The starting design is a 121-residue nanobody, and it has no well-defined place on its target: the modelling cannot settle on how the two fit together. The target is glycerol dehydratase from Eubacteriales Family XIII. Incertae Sedis, possibly just one domain of it. Every structure and binding effect here is a computed prediction, and none has been measured.

Target sequence: MLISEGSKPAIMIHVNEKFGGENILDQICHGIEEEGIPYEVKVVNGRDHIAMAYEACQTSRLGVGIGITEGYIALHYEKLEAESPLFCISTHEDMEKIRSMGTNGARLVKRMPFKNLRE

Starting nanobody: QVQLVESGGGLVQAGGSLRLSCAASGRTSGIASMGWFRQAPGKEREFVAVVIWVIDITDYAHSVKGRFTISRDNAKNTVYLQMNSLKPEDTAVYYCAVDSDPQFYEDSAYWGQGTQVTVSS

Backbone model:
């Protein structure tokens, strides 16, 4: 099997420069890793999780972006309107829900049913 | 304002099948998800199935997974619910709903008037 020489497609994760929640980022990344999808993390100058997620999804070759601030997490998709992310939760949610944001990013790539974020 | 028209309900014996349809008209440009809830007599309304419009991902309540299939017709802003292997506990009013939120929350969705499904034993 031939592997392309170009950069690999990846879910893009944007975290703002004041983000201090390493545990939150770890949980999101673990959710993606469990689904077997590549991702990249980039520190950006942003304060709006939705705008950060939108920029991330527009940059991602998989069309999926996550924006993380100290208060909120957004999951976005390239074909959605910029102000309307697919999912948005508080960083004060439990860690299973936070991990599910990552899981759902990967499931979006695979077109699989999402984990329920309602509780 | 969006308008929803449900059809296809009725009476069927256990083990049978029904197909529901719901057509959206009017202001449809904000629809991000579309699907079905149901409410049995004396019970709370519950999620049944959804399609997330722009990404064409479907999801189901555990109680109907494998028996019900949601599908859509993009050209007509219409969803269908194929209900197979029906059981008496599927008896309920089935409500079509649309939501501007992809997560298809009960409290943010706009609801149709419902169609009765009755499954006799």
């Amino acid at each position: 099997m031939l592997i392309s020489e170009g950069s690999k497609p990846a879910i893009m994760i944007h975290v703002n420069e004041k983000f201090g929640g390493e545990n939150i980022l770890d949980q999101i990344c673990h959710g993606i890793e469990e689904e077997g999808i590549p991702y990249e993390v980039k520190v950006v100058n942003g304060r709006d999780h939705i705008a950060m997620a939108y920029e991330a999804c527009q940059t991602s070759r998989l069309g999926v972006g996550i924006g993380i601030t100290e208060g909120y997490i957004a999951l976005h998709y390239e074909k959605l309107e910029a102000e309307s992310p697919l999912f948005c939760i508080s960083t004060h949610e439990d860690m299973e829900k936070i991990r599910s944001m990552g899981t759902n990013g990967a499931r979006l790539v695979k077109r699989m049913p999402f984990k329920n974020l309602r509780e | 304002q969006v308008q929803l028209v449900e059809s296809g309900g009725g009476l069927v014996q256990a083990g049978g099948s029904l197909r529901l349809s719901c057509a959206a008209s009017g202001r449809t440009s904000g629809i991000a998800s579309m699907g079905w809830f149901r409410q049995a007599p004396g019970k709370e309304r519950e999620f049944v199935a959804v399609v997330i419009w722009v990404i064409d991902i479907t999801d189901y309540a555990h109680s109907v997974k494998g028996r019900f299939t949601i599908s859509r017709d993009n050209a007509k802003n219409t969803v269908y619910l194929q209900m197979n292997s029906l059981k008496p506990e599927d008896t309920a009013v089935y409500y079509c709903a649309v939501d501007s939120d992809p997560q298809f929350y009960e409290d943010s969705a706009y609801w149709g008037q419902g169609t009765q499904v009755t499954v006799s034993s």

Residues are numbered sequentially along each chain, with no antibody numbering scheme. Each round edits the parent sequence, meaning the best design so far, and is compared with it. All edits fall in the nanobody's CDR2 and CDR3 loops.

## Round 1: serine, histidine and phenylalanine

Q: What does D59S+P102H+Y105F do to the starting design?

A: Predicted affinity is lower. The edits remove a charge from CDR2, and a rigid proline and a hydroxyl from CDR3. Neither version has a reliable placement, so no contacts can explain the drop. The starting design remains the parent sequence.

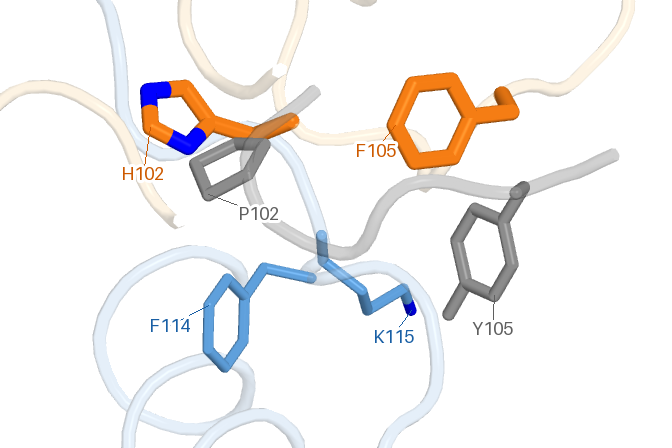
P102H and Y105F near target F114 and K115, with the old binder laid onto the new pose, old side chains in gray, new ones in orange and target residues in blue. Each close-up shows one of several predicted models, with close polar atoms joined by dashes; the text goes by what most predictions agree on, which may be fewer bonds.

## Round 2: larger side chains

Q: How does I55W+P102R fare, with a big aromatic in CDR2 and a positive charge in CDR3?

A: The pair is predicted to weaken binding. The nanobody's position is still uncertain, which leaves no structural explanation, and both edits are dropped.

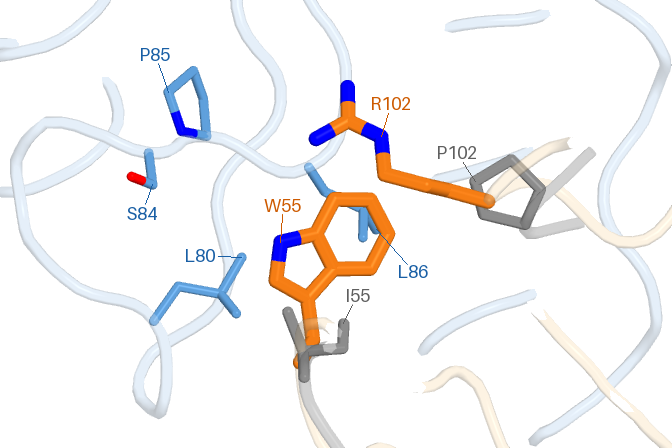
I55W and P102R near target L80, S84, P85 and L86, with the old binder laid onto the new pose.

## Round 3: polar residues in both loops

Q: What comes of I57E+S100Q+Y105E?

A: Predicted binding is weaker. Glutamates replace an aliphatic and an aromatic side chain, and a serine grows into glutamine. No dependable interface appears, and the parent sequence stays.

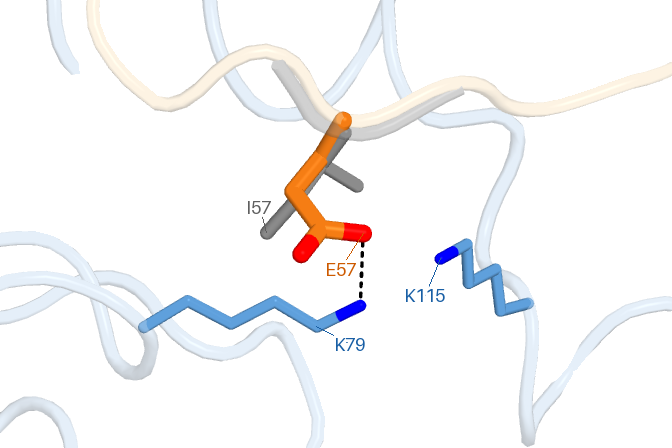
I57E with target K79 and K115, the old binder laid onto the new pose.

## Round 4: position 57 alone

Q: And I57E by itself?

A: Predicted affinity is again lower, so the edit is discarded. Trading this CDR2 isoleucine for an acid is enough to count against the design, although the placement is too uncertain to show why.

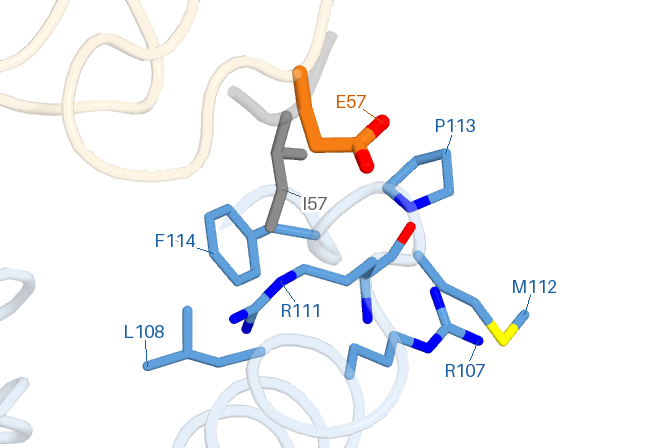
I57E beside target R107, L108, R111, M112, P113 and F114.

## Round 5: position 59 alone

Q: What happens with D59I, which swaps a CDR2 acid for a branched hydrocarbon?

A: Predicted binding is far stronger. The nanobody now takes up a well-defined position, with its I59 nestled against target R111, M112, P113 and F114.

That target loop offers plenty of nonpolar surface: methionine, proline, phenylalanine and the hydrocarbon stem of arginine. Aspartate is costly to strip of water, whereas isoleucine benefits from burial, which probably explains the difference. The small, polar serine of round 1 produced no such docking. D59I enters the parent sequence.

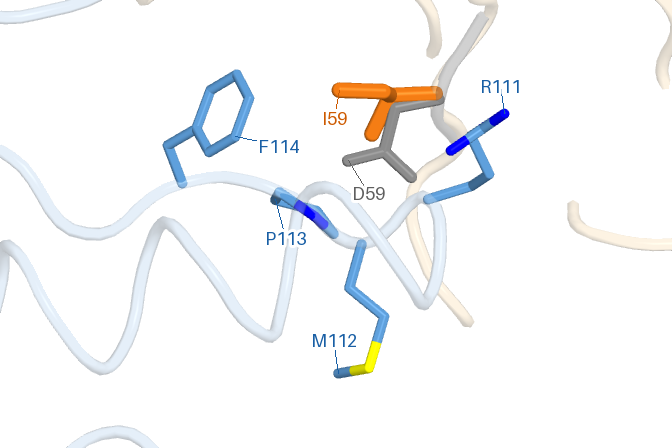
D59I against target R111, M112, P113 and F114, with the old binder laid onto the new pose.

## Round 6: charges in CDR3

Q: What is the effect of S100R+Y105E+D107E?

A: Predicted affinity is much lower. Binder Y105 lies against target N116 and R118, but glutamate keeps only N116. Binder D107 forms a salt bridge with R118, while the longer E107 loses it and ends up near target E119, a like charge. Position 100 has no lasting contact either way.

Elsewhere, binder D101 gains a salt bridge with R118 and P102 meets target F87, yet these do not compensate. Lost aromatic packing and charge repulsion are plausible causes. None of the edits is kept.

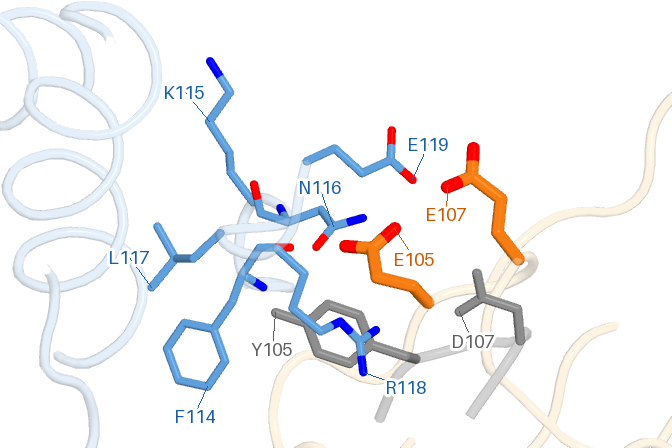
Y105E and D107E beside the target stretch from F114 to E119.

## Round 7: neighbors in CDR3

Q: Where does F104I+Y105F take the design?

A: It is predicted to strengthen binding. Binder F105 covers target N116 and R118 as tyrosine did, and position 104 makes no consistent contact before or after.

The differences show up nearby. Binder P102 reaches target F87, and binder Q103 moves onto F114, giving up its packing and backbone hydrogen bond with L117. The loop may be sitting more comfortably, though neither edit can be credited alone. Both carry forward.

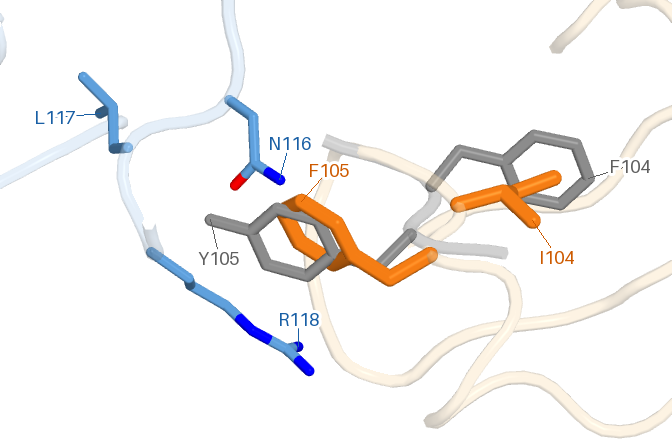
F104I and Y105F near target N116, L117 and R118.

## Round 8: one hydroxyl off, one on

Q: What about T58A+F105Y, which trims a CDR2 residue and restores the tyrosine?

A: Predicted affinity is higher, and the contacts do not say why. Binder position 58 only grazes target R111 in both versions, position 105 retains N116 and R118, and binder Q103 loses its packing against F114.

Both edits join the parent sequence. Since each aromatic at 105 has appeared in an improved design, the ring seems more important than the hydroxyl.

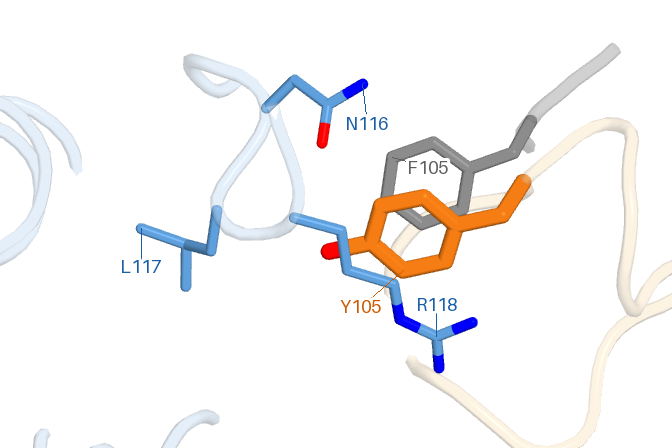
F105Y alongside target N116, L117 and R118.

## Round 9: two polar residues in CDR2

Q: How does the design respond to W53T+I59Q?

A: Predicted binding is far weaker, and the nanobody loses its defined placement. Binder W53 has no stable target contact in the parent sequence, while I59 rests on target R111 through F114. That makes I59Q the likelier cause. Both edits are set aside.

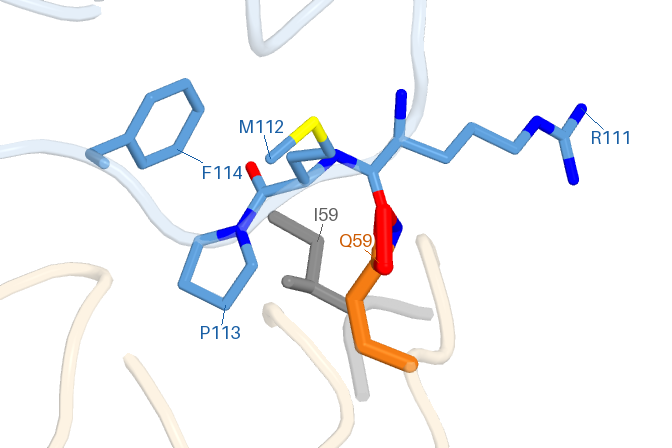
I59Q near target R111, M112, P113 and F114.

## Round 10: glutamine at 59

Q: What does I59Q do with W53 left in place?

A: Alone, it is predicted to weaken binding greatly. The docking again becomes uncertain, so this edit is sufficient for the collapse seen in round 9. Glutamine is uncharged, which suggests that removing aspartate's charge was only part of round 5: the patch appears to need a hydrophobic partner. I59 stays.

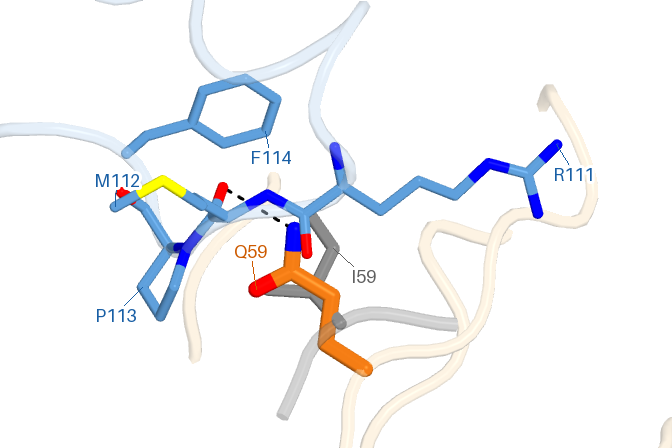
The single edit I59Q with target R111, M112, P113 and F114.

## Round 11: acid to amide

Q: What follows from D101N in CDR3?

A: Predicted affinity is about the same. Binder D101 forms a salt bridge with target R118, and N101 merely brushes it. An exposed ion pair can be worth little because water competes for both charges, which may be the case here. The parent sequence is unchanged.

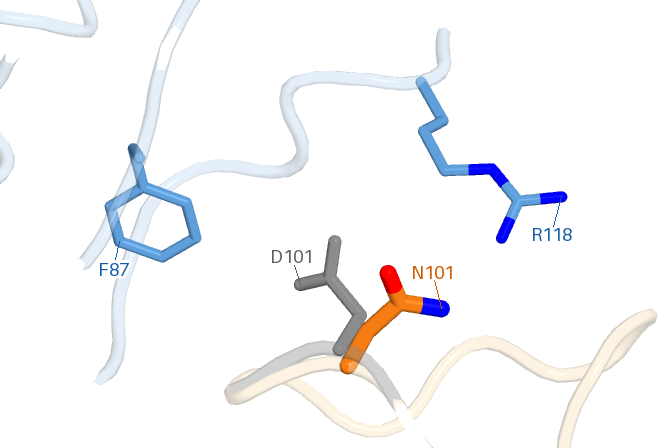
D101N with target F87 and R118.

## Round 12: positions 57, 59 and 108

Q: What is the result of I57F+I59Q+S108I?

A: Predicted affinity falls a long way, and no trustworthy placement remains. In the parent sequence, binder I57 sits against target Y77 and R111, I59 covers R111 through F114, and S108 hydrogen-bonds to R118. Because I59Q causes a similar collapse alone, this says little about the other edits. All are dropped.

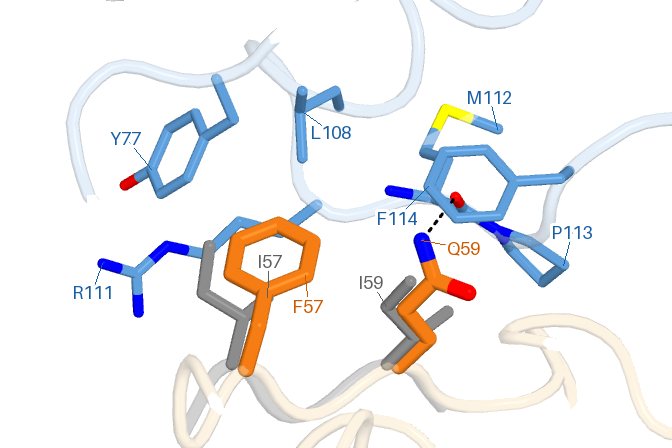
I57F and I59Q near target Y77, L108, R111, M112, P113 and F114.

## Round 13: positions 52, 100 and 101

Q: How does I52L+S100R+D101N compare?

A: Predicted binding is stronger. Binder L52 leans on target F114 as isoleucine did, and R100, like serine, finds no regular partner. N101 gives up the salt bridge to target R118, and binder S108 loses its hydrogen bond to the same arginine.

D101N was neutral alone, so the gain probably involves the other edits. Leucine may fit F114 better, but the contacts do not establish that. All three carry forward.

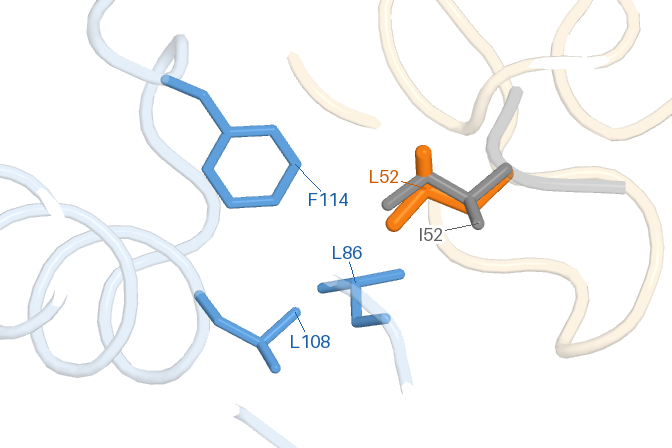
I52L near target L86, L108 and F114.

## Round 14: positions 53, 57 and 103

Q: What does W53I+I57E+Q103F bring?

A: The combination is predicted to weaken binding sharply. Binder E57 forms salt bridges with target K79 and R111, but loses isoleucine's contact with Y77. Binder F103 lies against P113 and F114, replacing glutamine's contact with F87 and its hydrogen bond to the F114 backbone. Position 53 still has no steady partner.

The nanobody also shifts, and its I55 comes away from target K79. New salt bridges apparently cannot make up for the disturbed fit. I57E was also unfavorable in round 4, though it is not isolated here. The parent sequence stands.

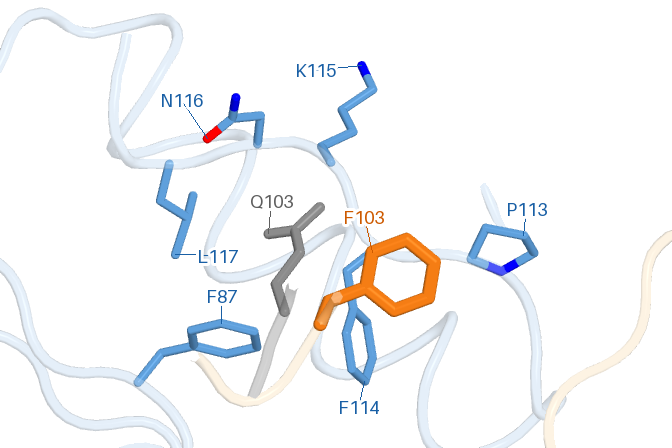
Q103F among target F87, P113, F114, K115, N116 and L117.

## Round 15: tyrosines and an asparagine

Q: How does N101Y+Q103N+D107Y turn out?

A: Predicted affinity is lower. Both new binder tyrosines touch target R118 and hydrogen-bond to it, but the D107 salt bridge is gone. The shorter N103 keeps the backbone hydrogen bond to target F114 and rests against that residue, while losing F87.

Either loss could outweigh the additions, so extra contacts are no guarantee of improvement. These edits are not retained.

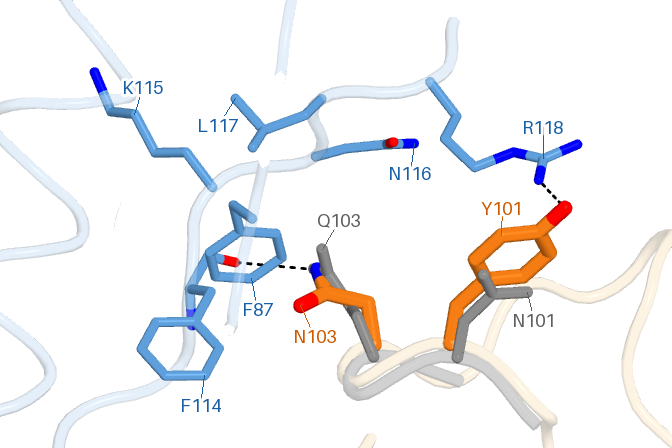
N101Y and Q103N near target F87 and the stretch from F114 to R118.

## Round 16: valine and adjacent aromatics

Q: What does A58V+P102Y+Q103Y change?

A: Predicted binding becomes stronger. Binder Y102 contacts target L80 and L86, where proline touched L86 and F87. Binder Y103 gives up glutamine's backbone hydrogen bond but spreads across F87, F114 and N116. V58, like alanine, only skims R111.

The rings plausibly cover more of this largely hydrophobic surface. Unlike F103 and N103 in earlier rounds, Y103 preserves contact with F87. The edits cannot be ranked individually, and all enter the parent sequence.

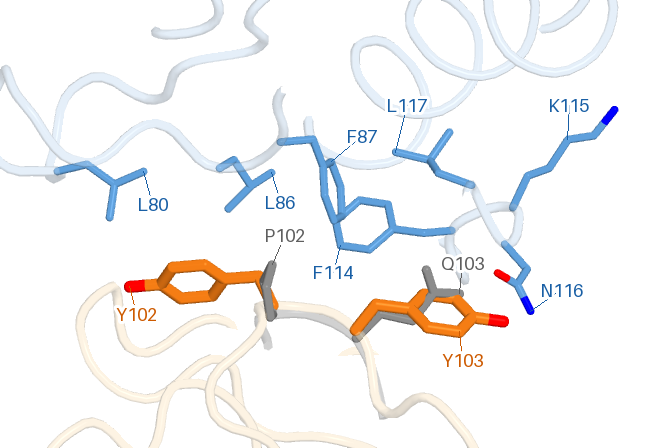
P102Y and Q103Y with target L80, L86, F87, F114, K115, N116 and L117.

## Round 17: a ring at 101

Q: What difference does N101F make?

A: Predicted affinity is essentially unchanged. Binder F101 lies against target R118, which asparagine hardly reaches. As in round 11, altering this contact seems to matter little, and N101 stays.

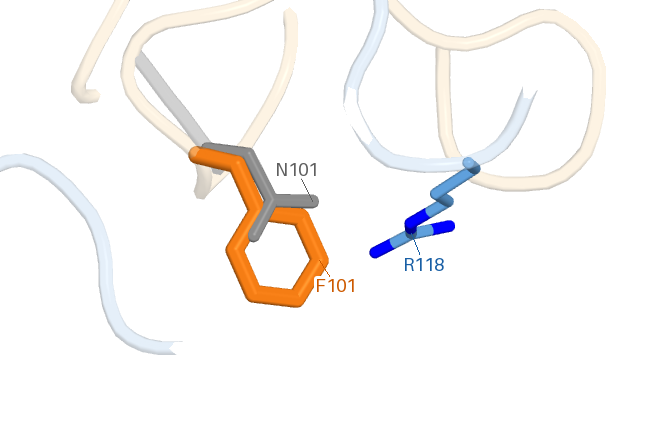
N101F next to target R118.

## What this target wants

The best design comes from round 16, with a confidently modelled interface and far stronger predicted binding than the start. It carries I52L+T58V+D59I+S100R+D101N+P102Y+Q103Y+F104I.

Final nanobody: QVQLVESGGGLVQAGGSLRLSCAASGRTSGIASMGWFRQAPGKEREFVAVVLWVIDIVIYAHSVKGRFTISRDNAKNTVYLQMNSLKPEDTAVYYCAVDRNYYIYEDSAYWGQGTQVTVSS

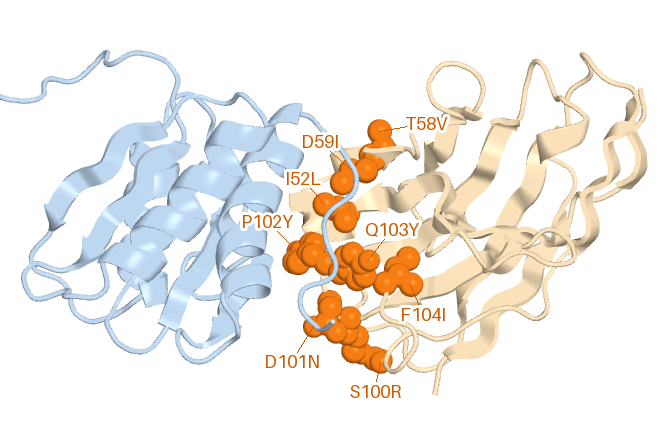
The whole final complex, with the target in pale blue, the binder in pale orange and side chains that differ from the start as orange spheres.

Above all, the predictions favor a hydrophobic side chain at binder position 59, where isoleucine covers target R111, M112, P113 and F114. This is the best-supported lesson, since single edits test it in both directions. Nonpolar binder residues complete that side of the interface: framework F47 on P113, L52 on F114, I55 on Y77, K79 and L80, and I57 on Y77 and R111.

In CDR3, the predictions favor aromatics and one well-placed acid, though this evidence comes from combined edits. Binder Y102 meets target L80 and L86, Y103 spans F87, F114 and N116, and a ring at 105 covers N116 and R118. The short D107 pairs with R118, while position 101 tolerates acid, amide or aromatic.

The modelling argues against polar or charged residues at binder position 59 and glutamate at 57, despite the target's nearby positive charges. More tentatively, it disfavors losing the ring at 105, replacing D107, or bringing an acid close to target E119.